A glutamate on a short helix, ringed by antibody loops, was the focus of this site on a MoaD/ThiS family protein from Shimia. The binder was an antibody Fv. All structures here were computed, and every outcome came from assessing those predicted interfaces rather than from measurement.

Target: MVDVTLWSSMRRFADGQETVSVAGNTVGEVLQNLVTSYPGLEPVIEDGASLAVNGEYAGDSLQMEIKEGDEVFLLQRVRGG

Starting design: VH: EVQLQQSGAELVRPGALVKLSCKASGFTYRHSQAHWVKQRPEQGLELIGWIKPSNGEIIYDPKFQDKASITADTSSNTAYLQLSSLTSEDTAVYYCARQTLLLKEYWGQGTTLTVSS VL: DIKMTQSPSSMSASLGESVTITCKASRDIYKELSWYQQKPWKSPKTLIYYSDRLMDGVPSRFSGSGSGQDYSLTISSLESDDTATYYCLQAASDLSTFGSGTKLELK

Co-folded model of the target and the binder:
């Protein structure tokens, strides 16, 4: 299980929770499982929200590995580059 | 609902140039890819290449790199496939498909291209 | 470049049976694989994306599974409408590749 911390604007799609737990070994698996558990996140993720794993933003790198204990955030797209 | 509308059938002569189009409607995901796929009669599917309209990134199968030019117009949500120096080997149905970030994929109806001498 | 080996190339099965079609990748593709159905004279239709996710409107008798290099599509309770050619596609590399296809006919 991976603990994913949600940016405050996204928490409304997960019953107000700051952190949610989902299965997954890659960014792609975690994103898919987030959408399965919290369908309201699908448009946000499809519009460019993605994971940061131990401080590194994944973007659309679905194959990036996630290990148990990693620090994982779901972030809205960062503007400016 | 997502719909991909491809341009109509084409009958052209060898050596000509053709530009096929694929307009998406009901599809607003900015991180999508527009794929072009070739299918010769009674053959399997071949990827020609794709474009990410959001940033202009384009990838071609090397087999098509001198044959195909893929572009997109984000204002009209339309992708294009230009094929040059046409030969009988280019006679095929050409499909477009849009793939979302989460890897859902939606297909157009196909455009038949016939290269007749 | 990732090679996809799809098998079998063709098969016959009876109404109500269950069949399984396989695709093997030349390296780990991280579940980034889709399954398509193509009926004669029709465009492909996405059945399954991301290895095991059912596309909206696809009957639940279609199911996908697999990870790493080995993936399968199972069609349970075959109906006459399932006569088609089935393809896999890997989306793990920049240059996606299709399997060679499996032609399914009901006898």
């Amino acid at each position: 299980m991976v603990d994913v911390t949600l940016w405050s604007s996204m928490r409304r799609f997960a019953d107000g929770q700051e952190t949610v737990s989902v299965a997954g070994n890659t960014v792609g698996e975690v994103l898919q499982n987030l959408v399965t558990s919290y369908p309201g996140l699908e448009p946000v993720i499809e519009d460019g929200a993605s994971l940061a794993v131990n401080g590194e933003y994944a973007g659309d790198s679905l194959q990036m590995e996630i290990k148990e204990g990693d620090e994982v955030f779901l972030l809205q797209r960062v503007r400016g580059g | 609902e997502v719909q991909l509308q491809q341009s109509g059938a084409e009958l052209v002569r060898p050596g000509a140039l053709v530009k096929l189009s694929c307009k998406a409607s009901g599809f607003t995901y900015r991180h999508s890819q527009a794929h072009w796929v070739k299918q010769r009669p009674e053959q399997g599917l071949e990827l020609i290449g794709w474009i990410k309209p959001s940033n202009g990134e384009i990838i071609y199968d090397p087999k098509f790199q001198d044959k195909a030019s893929i572009t997109a117009d984000t204002s009209s949500n339309t992708a294009y496939l230009q094929l040059s120096s046409l030969t009988s080997e280019d006679t095929a149905v050409y499909y477009c498909a849009r793939q979302t970030l989460l890897l859902k994929e939606y297909w157009g109806q196909g455009t038949t291209l016939t290269v007749s001498s | 470049d990732i090679k996809m080996t799809q098998s079998p190339s063709s098969m016959s099965a009876s109404l109500g049976e269950s069949v399984t079609i396989t695709c093997k990748a030349s390296r780990d593709i991280y579940k980034e694989l889709s399954w398509y159905q193509q009926k004669p004279w029709k465009s492909p239709k996405t059945l399954i994306y991301y290895s095991d996710r059912l596309m909206d409107g696809v009957p639940s008798r279609f199911s996908g599974s697999g990870s790493g290099q080995d993936y399968s599509l199972t069609i349970s309770s075959l109906e006459s409408d399932d006569t088609a050619t089935y393809y896999c596609l890997q989306a793990a590399s920049d240059l996606s590749t299709f399997g060679s296809g499996t032609k399914l006919e009901l006898k």

H: and L: mark heavy- and light-chain residues, while target residues have no prefix. Numbering is sequential along each chain.

That glutamate, E46, initially hydrogen-bonded to H:T100 and the backbones of H:L101 and H:L102. Nearby, H:K52, H:K104 and L:K31 formed salt bridges with D60, E42 and E29, respectively. The starting design served as the first lead.

## Candidate 1: H:S54→A and L:E32→M

Together, H:S54→A and L:E32→M were predicted to improve binding. H:54, in CDR-H2, had no lasting target contact in either form. In CDR-L1, the glutamate had rested against Q63, whereas methionine also reached L62, as H:L101 now did. A flexible, nonpolar side chain plausibly suited that leucine better than a charge, although neither edit was tested alone. Both entered the current lead.

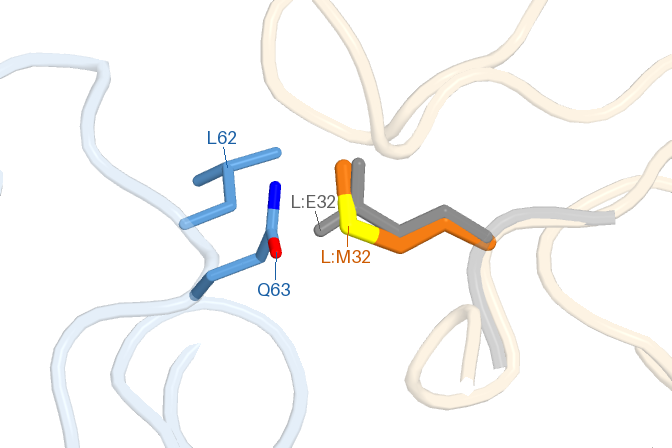
L:E32→M beside L62 and Q63, with the old side chain gray, the new one orange and target residues blue. Each close-up shows one of several predicted models, with close polar atoms joined by dashes; a bond that most other predictions lack is treated as absent in the text.

## Candidate 2: L:Y49→T

The framework edit L:Y49→T was predicted to destabilize the complex. Tyrosine had only grazed Q32, and threonine made no lasting contact. Farther away, E46 lost its contact with H:Y29 and its hydrogen bond to the H:L101 backbone, so the ring may have supported neighboring loops. The lead was unchanged.

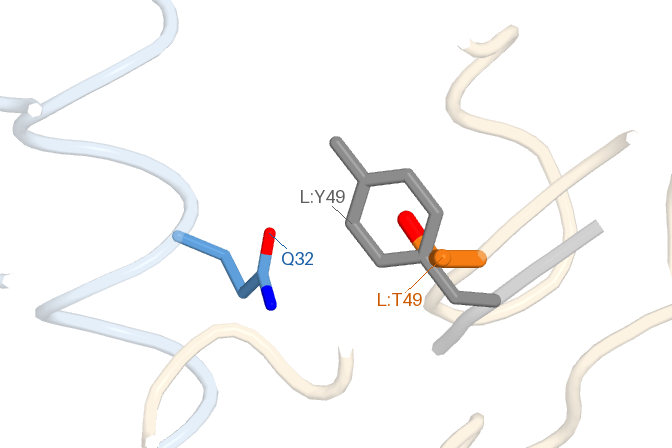
L:Y49→T near Q32.

## Candidate 3: H:H31→D and L:R53→Y

Combining H:H31→D with L:R53→Y had a strongly negative predicted effect. In CDR-H1, histidine had lain against G48, while aspartate merely brushed E46, D47 and G48, probably meeting repulsion from the acids. In CDR-L2, tyrosine touched Q32 and kept arginine's hydrogen bond to N33 but lost the one to T36. Either edit could have been responsible, and both were dropped.

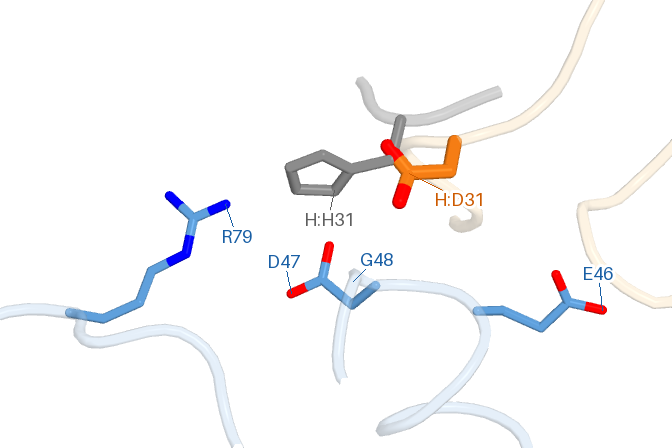
H:H31→D with E46, D47, G48 and R79.

## Candidate 4: H:L102→F and L:R53→S

H:L102→F with L:R53→S was predicted to impair binding severely. The CDR-H3 leucine had nestled among L31, Q32, V35, E42, I45 and E46. Phenylalanine kept the nonpolar neighbors but lost the backbone hydrogen bonds to Q32 and E46, perhaps because its ring displaced the loop. Serine gave up the bonds to N33 and T36, and the L:K31 salt bridge also disappeared. Neither edit was kept.

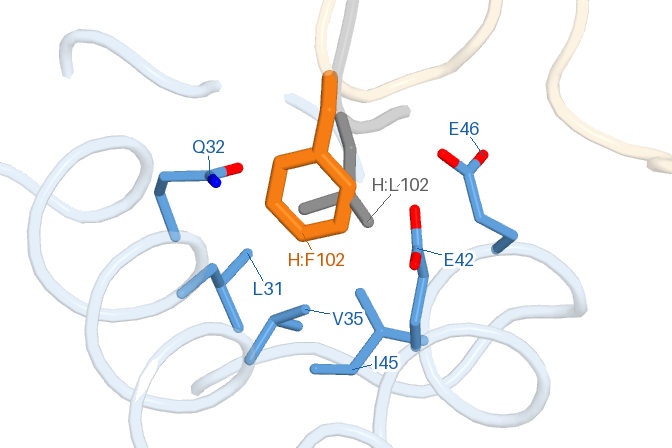
H:L102→F among L31, Q32, V35, E42, I45 and E46.

## Candidate 5: H:K52→R and L:M32→E

For H:K52→R plus the reversion L:M32→E, the predicted effect was negative. Arginine preserved the salt bridge to D60. Glutamate still touched L62 but no longer Q63, and H:L101 lost contact with L62. This fitted a preference for methionine at L:32 without clearing the arginine of blame. The current lead stood.

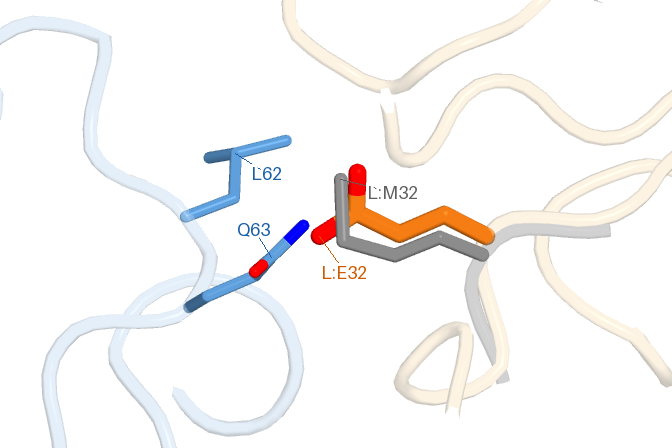
L:M32→E beside L62 and Q63.

## Candidate 6: H:L102→R and L:R53→Q

The pair H:L102→R and L:R53→Q was predicted to destabilize the complex greatly. Arginine retained leucine's neighbors and added salt bridges to E42 and E46, while glutamine traded the bonds to N33 and T36 for contact with Q32. The new bridges may not have repaid the cost of placing a charge among L31, V35 and I45, or the loss at L:53 may have dominated. Both edits were discarded.

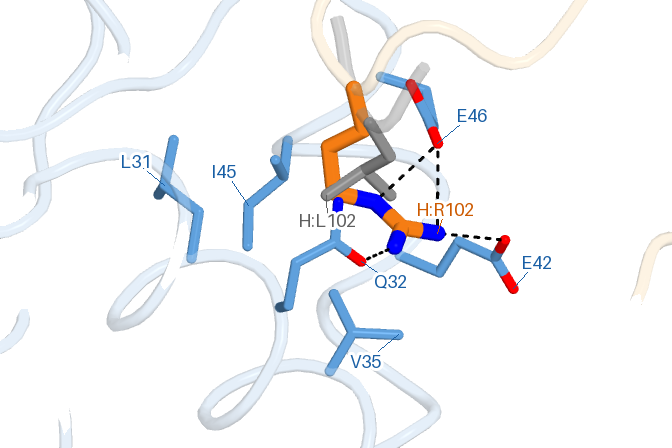
H:L102→R among L31, Q32, V35, E42, I45 and E46.

## Candidate 7: L:Y49→K

On its own, L:Y49→K was predicted to impair binding sharply. Lysine lacked even tyrosine's light touch on Q32. Contacts between H:L101 and L62 and between L:Y30 and Q63 vanished, as did the L:K31 salt bridge to E29. Such scattered losses again suggested an indirect role for the tyrosine, which was retained.

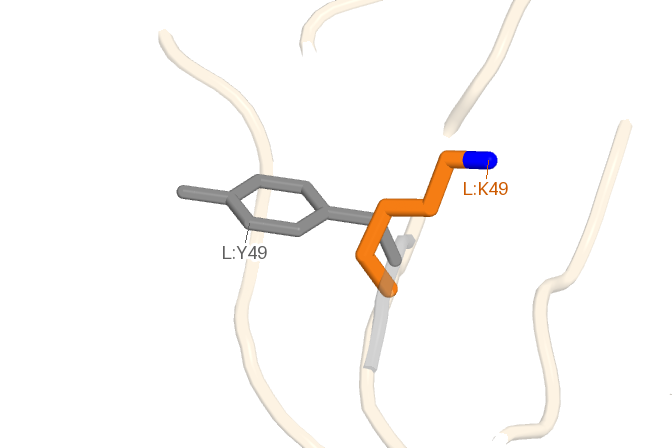
L:Y49→K, with the old binder laid onto the new pose and no target residue close enough to draw.

## Candidate 8: L:Y49→Q

With L:Y49→Q, the predicted effect was strongly negative. Glutamine skimmed Q32 much as tyrosine had, so the contacts did not explain the result. Since small, charged and neutral polar replacements had all fared worse, the aromatic ring itself probably mattered. It stayed in the lead.

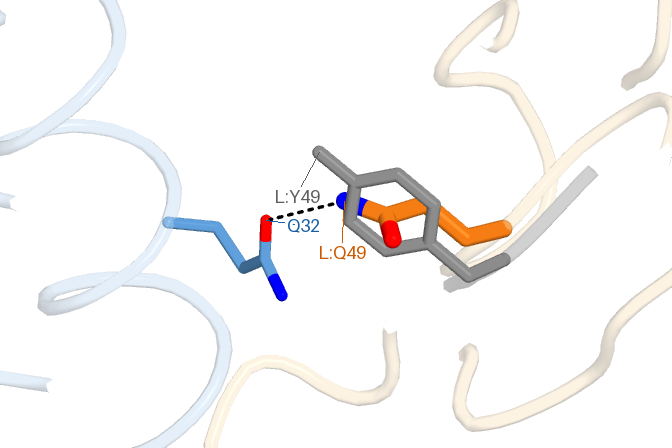
L:Y49→Q near Q32.

## Candidate 9: L:A91→S

L:A91→S, in CDR-L3, was predicted to stabilize the complex. Neither residue made lasting contact with the target. The hydroxyl might have steadied the loop, but the contacts offered no explanation. Serine joined the current lead.

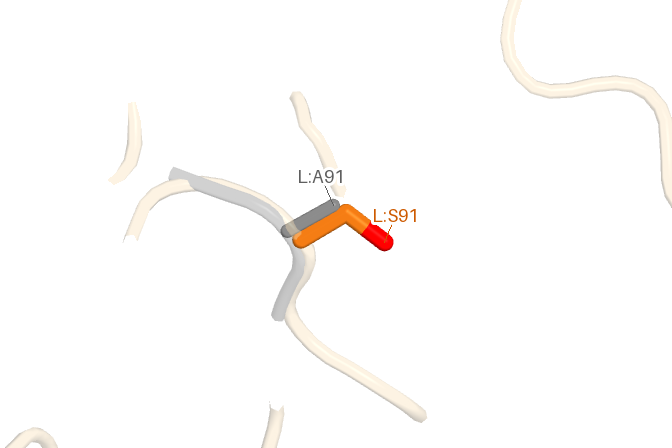
L:A91→S, with no target residue close enough to draw.

## Candidate 10: H:L103→N and L:Y50→N

Introducing H:L103→N and L:Y50→N was predicted to impair binding greatly. The CDR-H3 edit removed a nonpolar contact with L62. In CDR-L2, tyrosine had covered G28, E29 and Q32 and hydrogen-bonded to the E29 backbone, whereas asparagine offered only a bond to Q32. The L:K31 salt bridge was also lost. Small polar side chains apparently covered this surface poorly, and the pair was rejected.

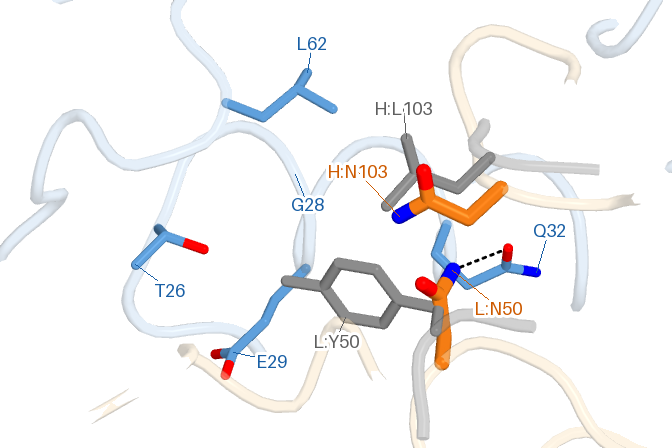
L:Y50→N and H:L103→N with T26, G28, E29, Q32 and L62.

## Candidate 11: H:H31→R and H:L101→F

The predicted effect of H:H31→R with H:L101→F was positive. Where histidine had simply touched G48, arginine formed a salt bridge with D60 and hydrogen-bonded to S50 and the backbones of I45, G48, A49 and G59. Its own backbone bonded to that of E46. A long, positive hydrogen-bond donor seemed well matched to this oxygen-rich spot.

Phenylalanine kept leucine's contacts with D60 and L62 and its backbone bond to E46, and added contact with I45, although H:L103 left L62. The credit could not be divided, and both edits entered the current lead.

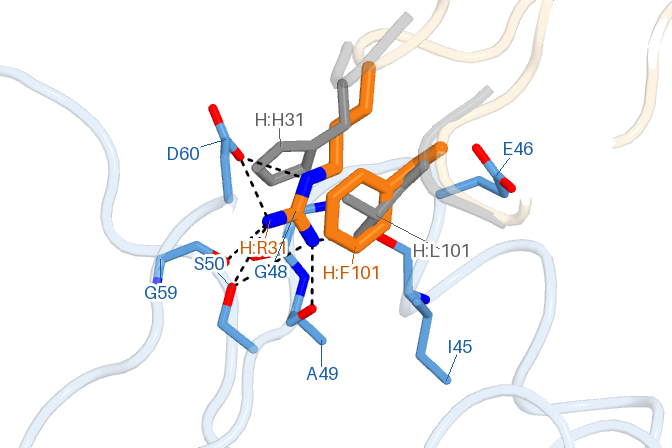
H:H31→R and H:L101→F with I45, E46, G48, A49, S50, G59 and D60.

## Candidate 12: H:Y29→F

H:Y29→F left predicted binding essentially unchanged. The CDR-H1 ring still met E46 but no longer P43, and H:R31 lost its bond to G48. The hydroxyl therefore appeared dispensable, but without a gain the lead kept tyrosine.

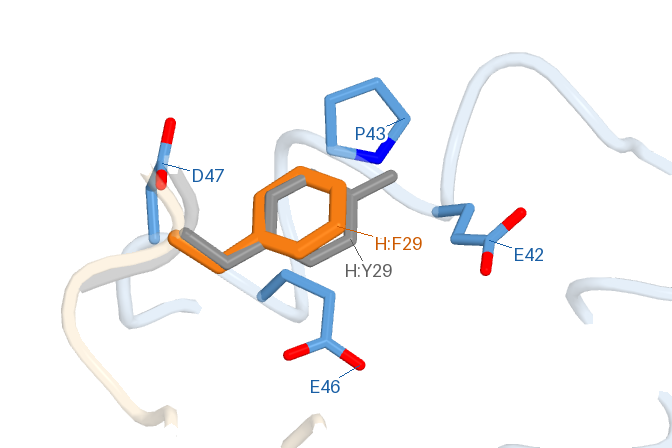
H:Y29→F near E42, P43, E46 and D47.

## Candidate 13: H:R30→V and H:T100→M

H:R30→V alongside H:T100→M was predicted to destabilize the complex substantially. Valine removed a positive charge close to R77 but made only glancing contacts. Methionine lost threonine's hydrogen bond to E46, and the backbone bond between H:R31 and E46 went too. Those losses plausibly outweighed any relief from repulsion. Neither edit was adopted.

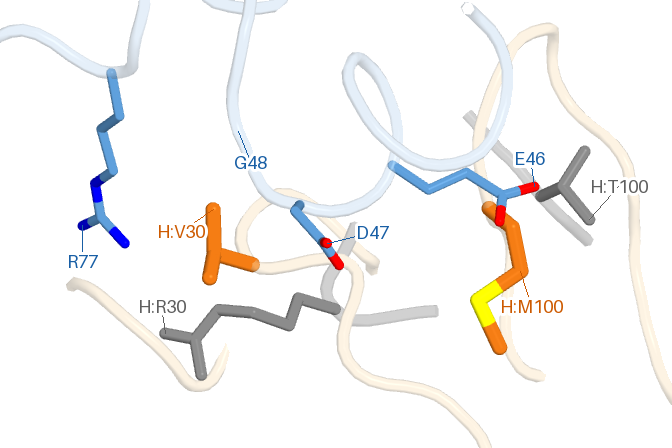
H:R30→V and H:T100→M with E46, D47, G48 and R77.

## Candidate 14: H:R30→K and H:R31→N

Together, H:R30→K and H:R31→N were predicted to impair binding. Lysine rested against D47 instead of R77. Asparagine, shorter and uncharged, only brushed E46, G48 and D60, losing arginine's hydrogen bonds and salt bridge. That seemed the likelier cause, though it was not isolated. The current lead kept both arginines.

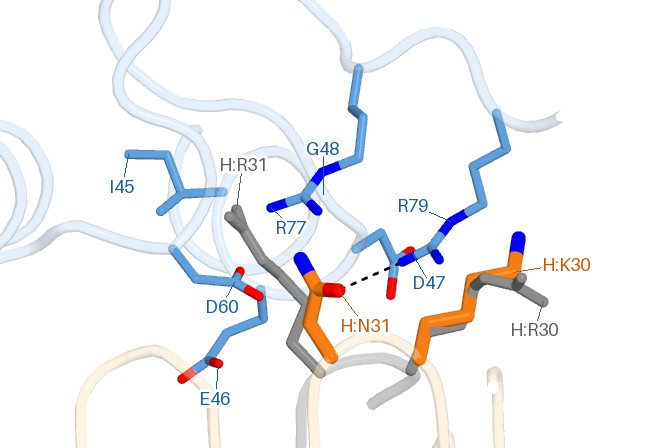
H:R31→N and H:R30→K with I45, E46, D47, G48, D60, R77 and R79.

## Candidate 15: H:F101→Y and L:Y50→H

For H:F101→Y with L:Y50→H, the predicted effect was about neutral. The new tyrosine added contact with L31 and a hydrogen bond to the D60 backbone. Histidine stayed against E29 and Q32 but lost contact with G28 and the bonds to T26 and the E29 backbone. Gains and losses may have canceled, and the lead was unchanged.

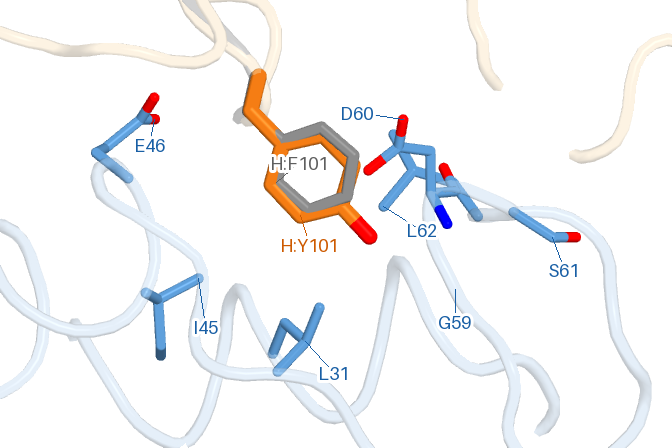
H:F101→Y with L31, I45, E46, G59, D60, S61 and L62.

## What this target wants from a binder

Candidate 11 was the best overall, carrying H:H31→R, H:S54→A, H:L101→F, L:E32→M and L:A91→S. Its interface was modelled with confidence, and it was predicted to bind far better than the starting design.

Final design: VH: EVQLQQSGAELVRPGALVKLSCKASGFTYRRSQAHWVKQRPEQGLELIGWIKPANGEIIYDPKFQDKASITADTSSNTAYLQLSSLTSEDTAVYYCARQTFLLKEYWGQGTTLTVSS VL: DIKMTQSPSSMSASLGESVTITCKASRDIYKMLSWYQQKPWKSPKTLIYYSDRLMDGVPSRFSGSGSGQDYSLTISSLESDDTATYYCLQSASDLSTFGSGTKLELK

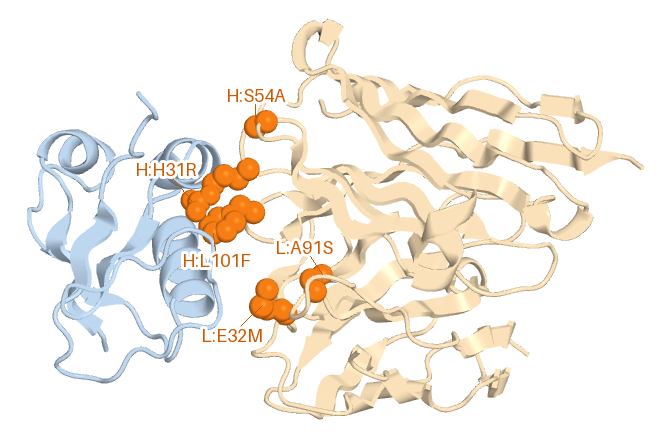
The whole final complex, with the target pale blue, the binder pale orange and side chains that differ from the start as orange spheres.

The predictions favored a CDR-H3 fitted around E46, with a small hydrogen-bond donor at H:100, an aromatic ring at H:101 against I45 and L62, and leucine at H:102 among L31, V35 and I45. They also favored arginine at H:31, reaching D60 and nearby backbone oxygens, and methionine at L:32 beside L62. The lysines at H:52, H:104 and L:31 maintained salt bridges with the surrounding acids.

On the light chain, the models preferred rings at L:49 and L:50, arginine at L:53 and serine at L:91. Choices to avoid were nonaromatic residues at L:49, short or acidic ones at H:31, and bulky or charged ones at H:102. Apart from L:49 and L:91, these preferences rested on paired edits or retained contacts, so they were less certain.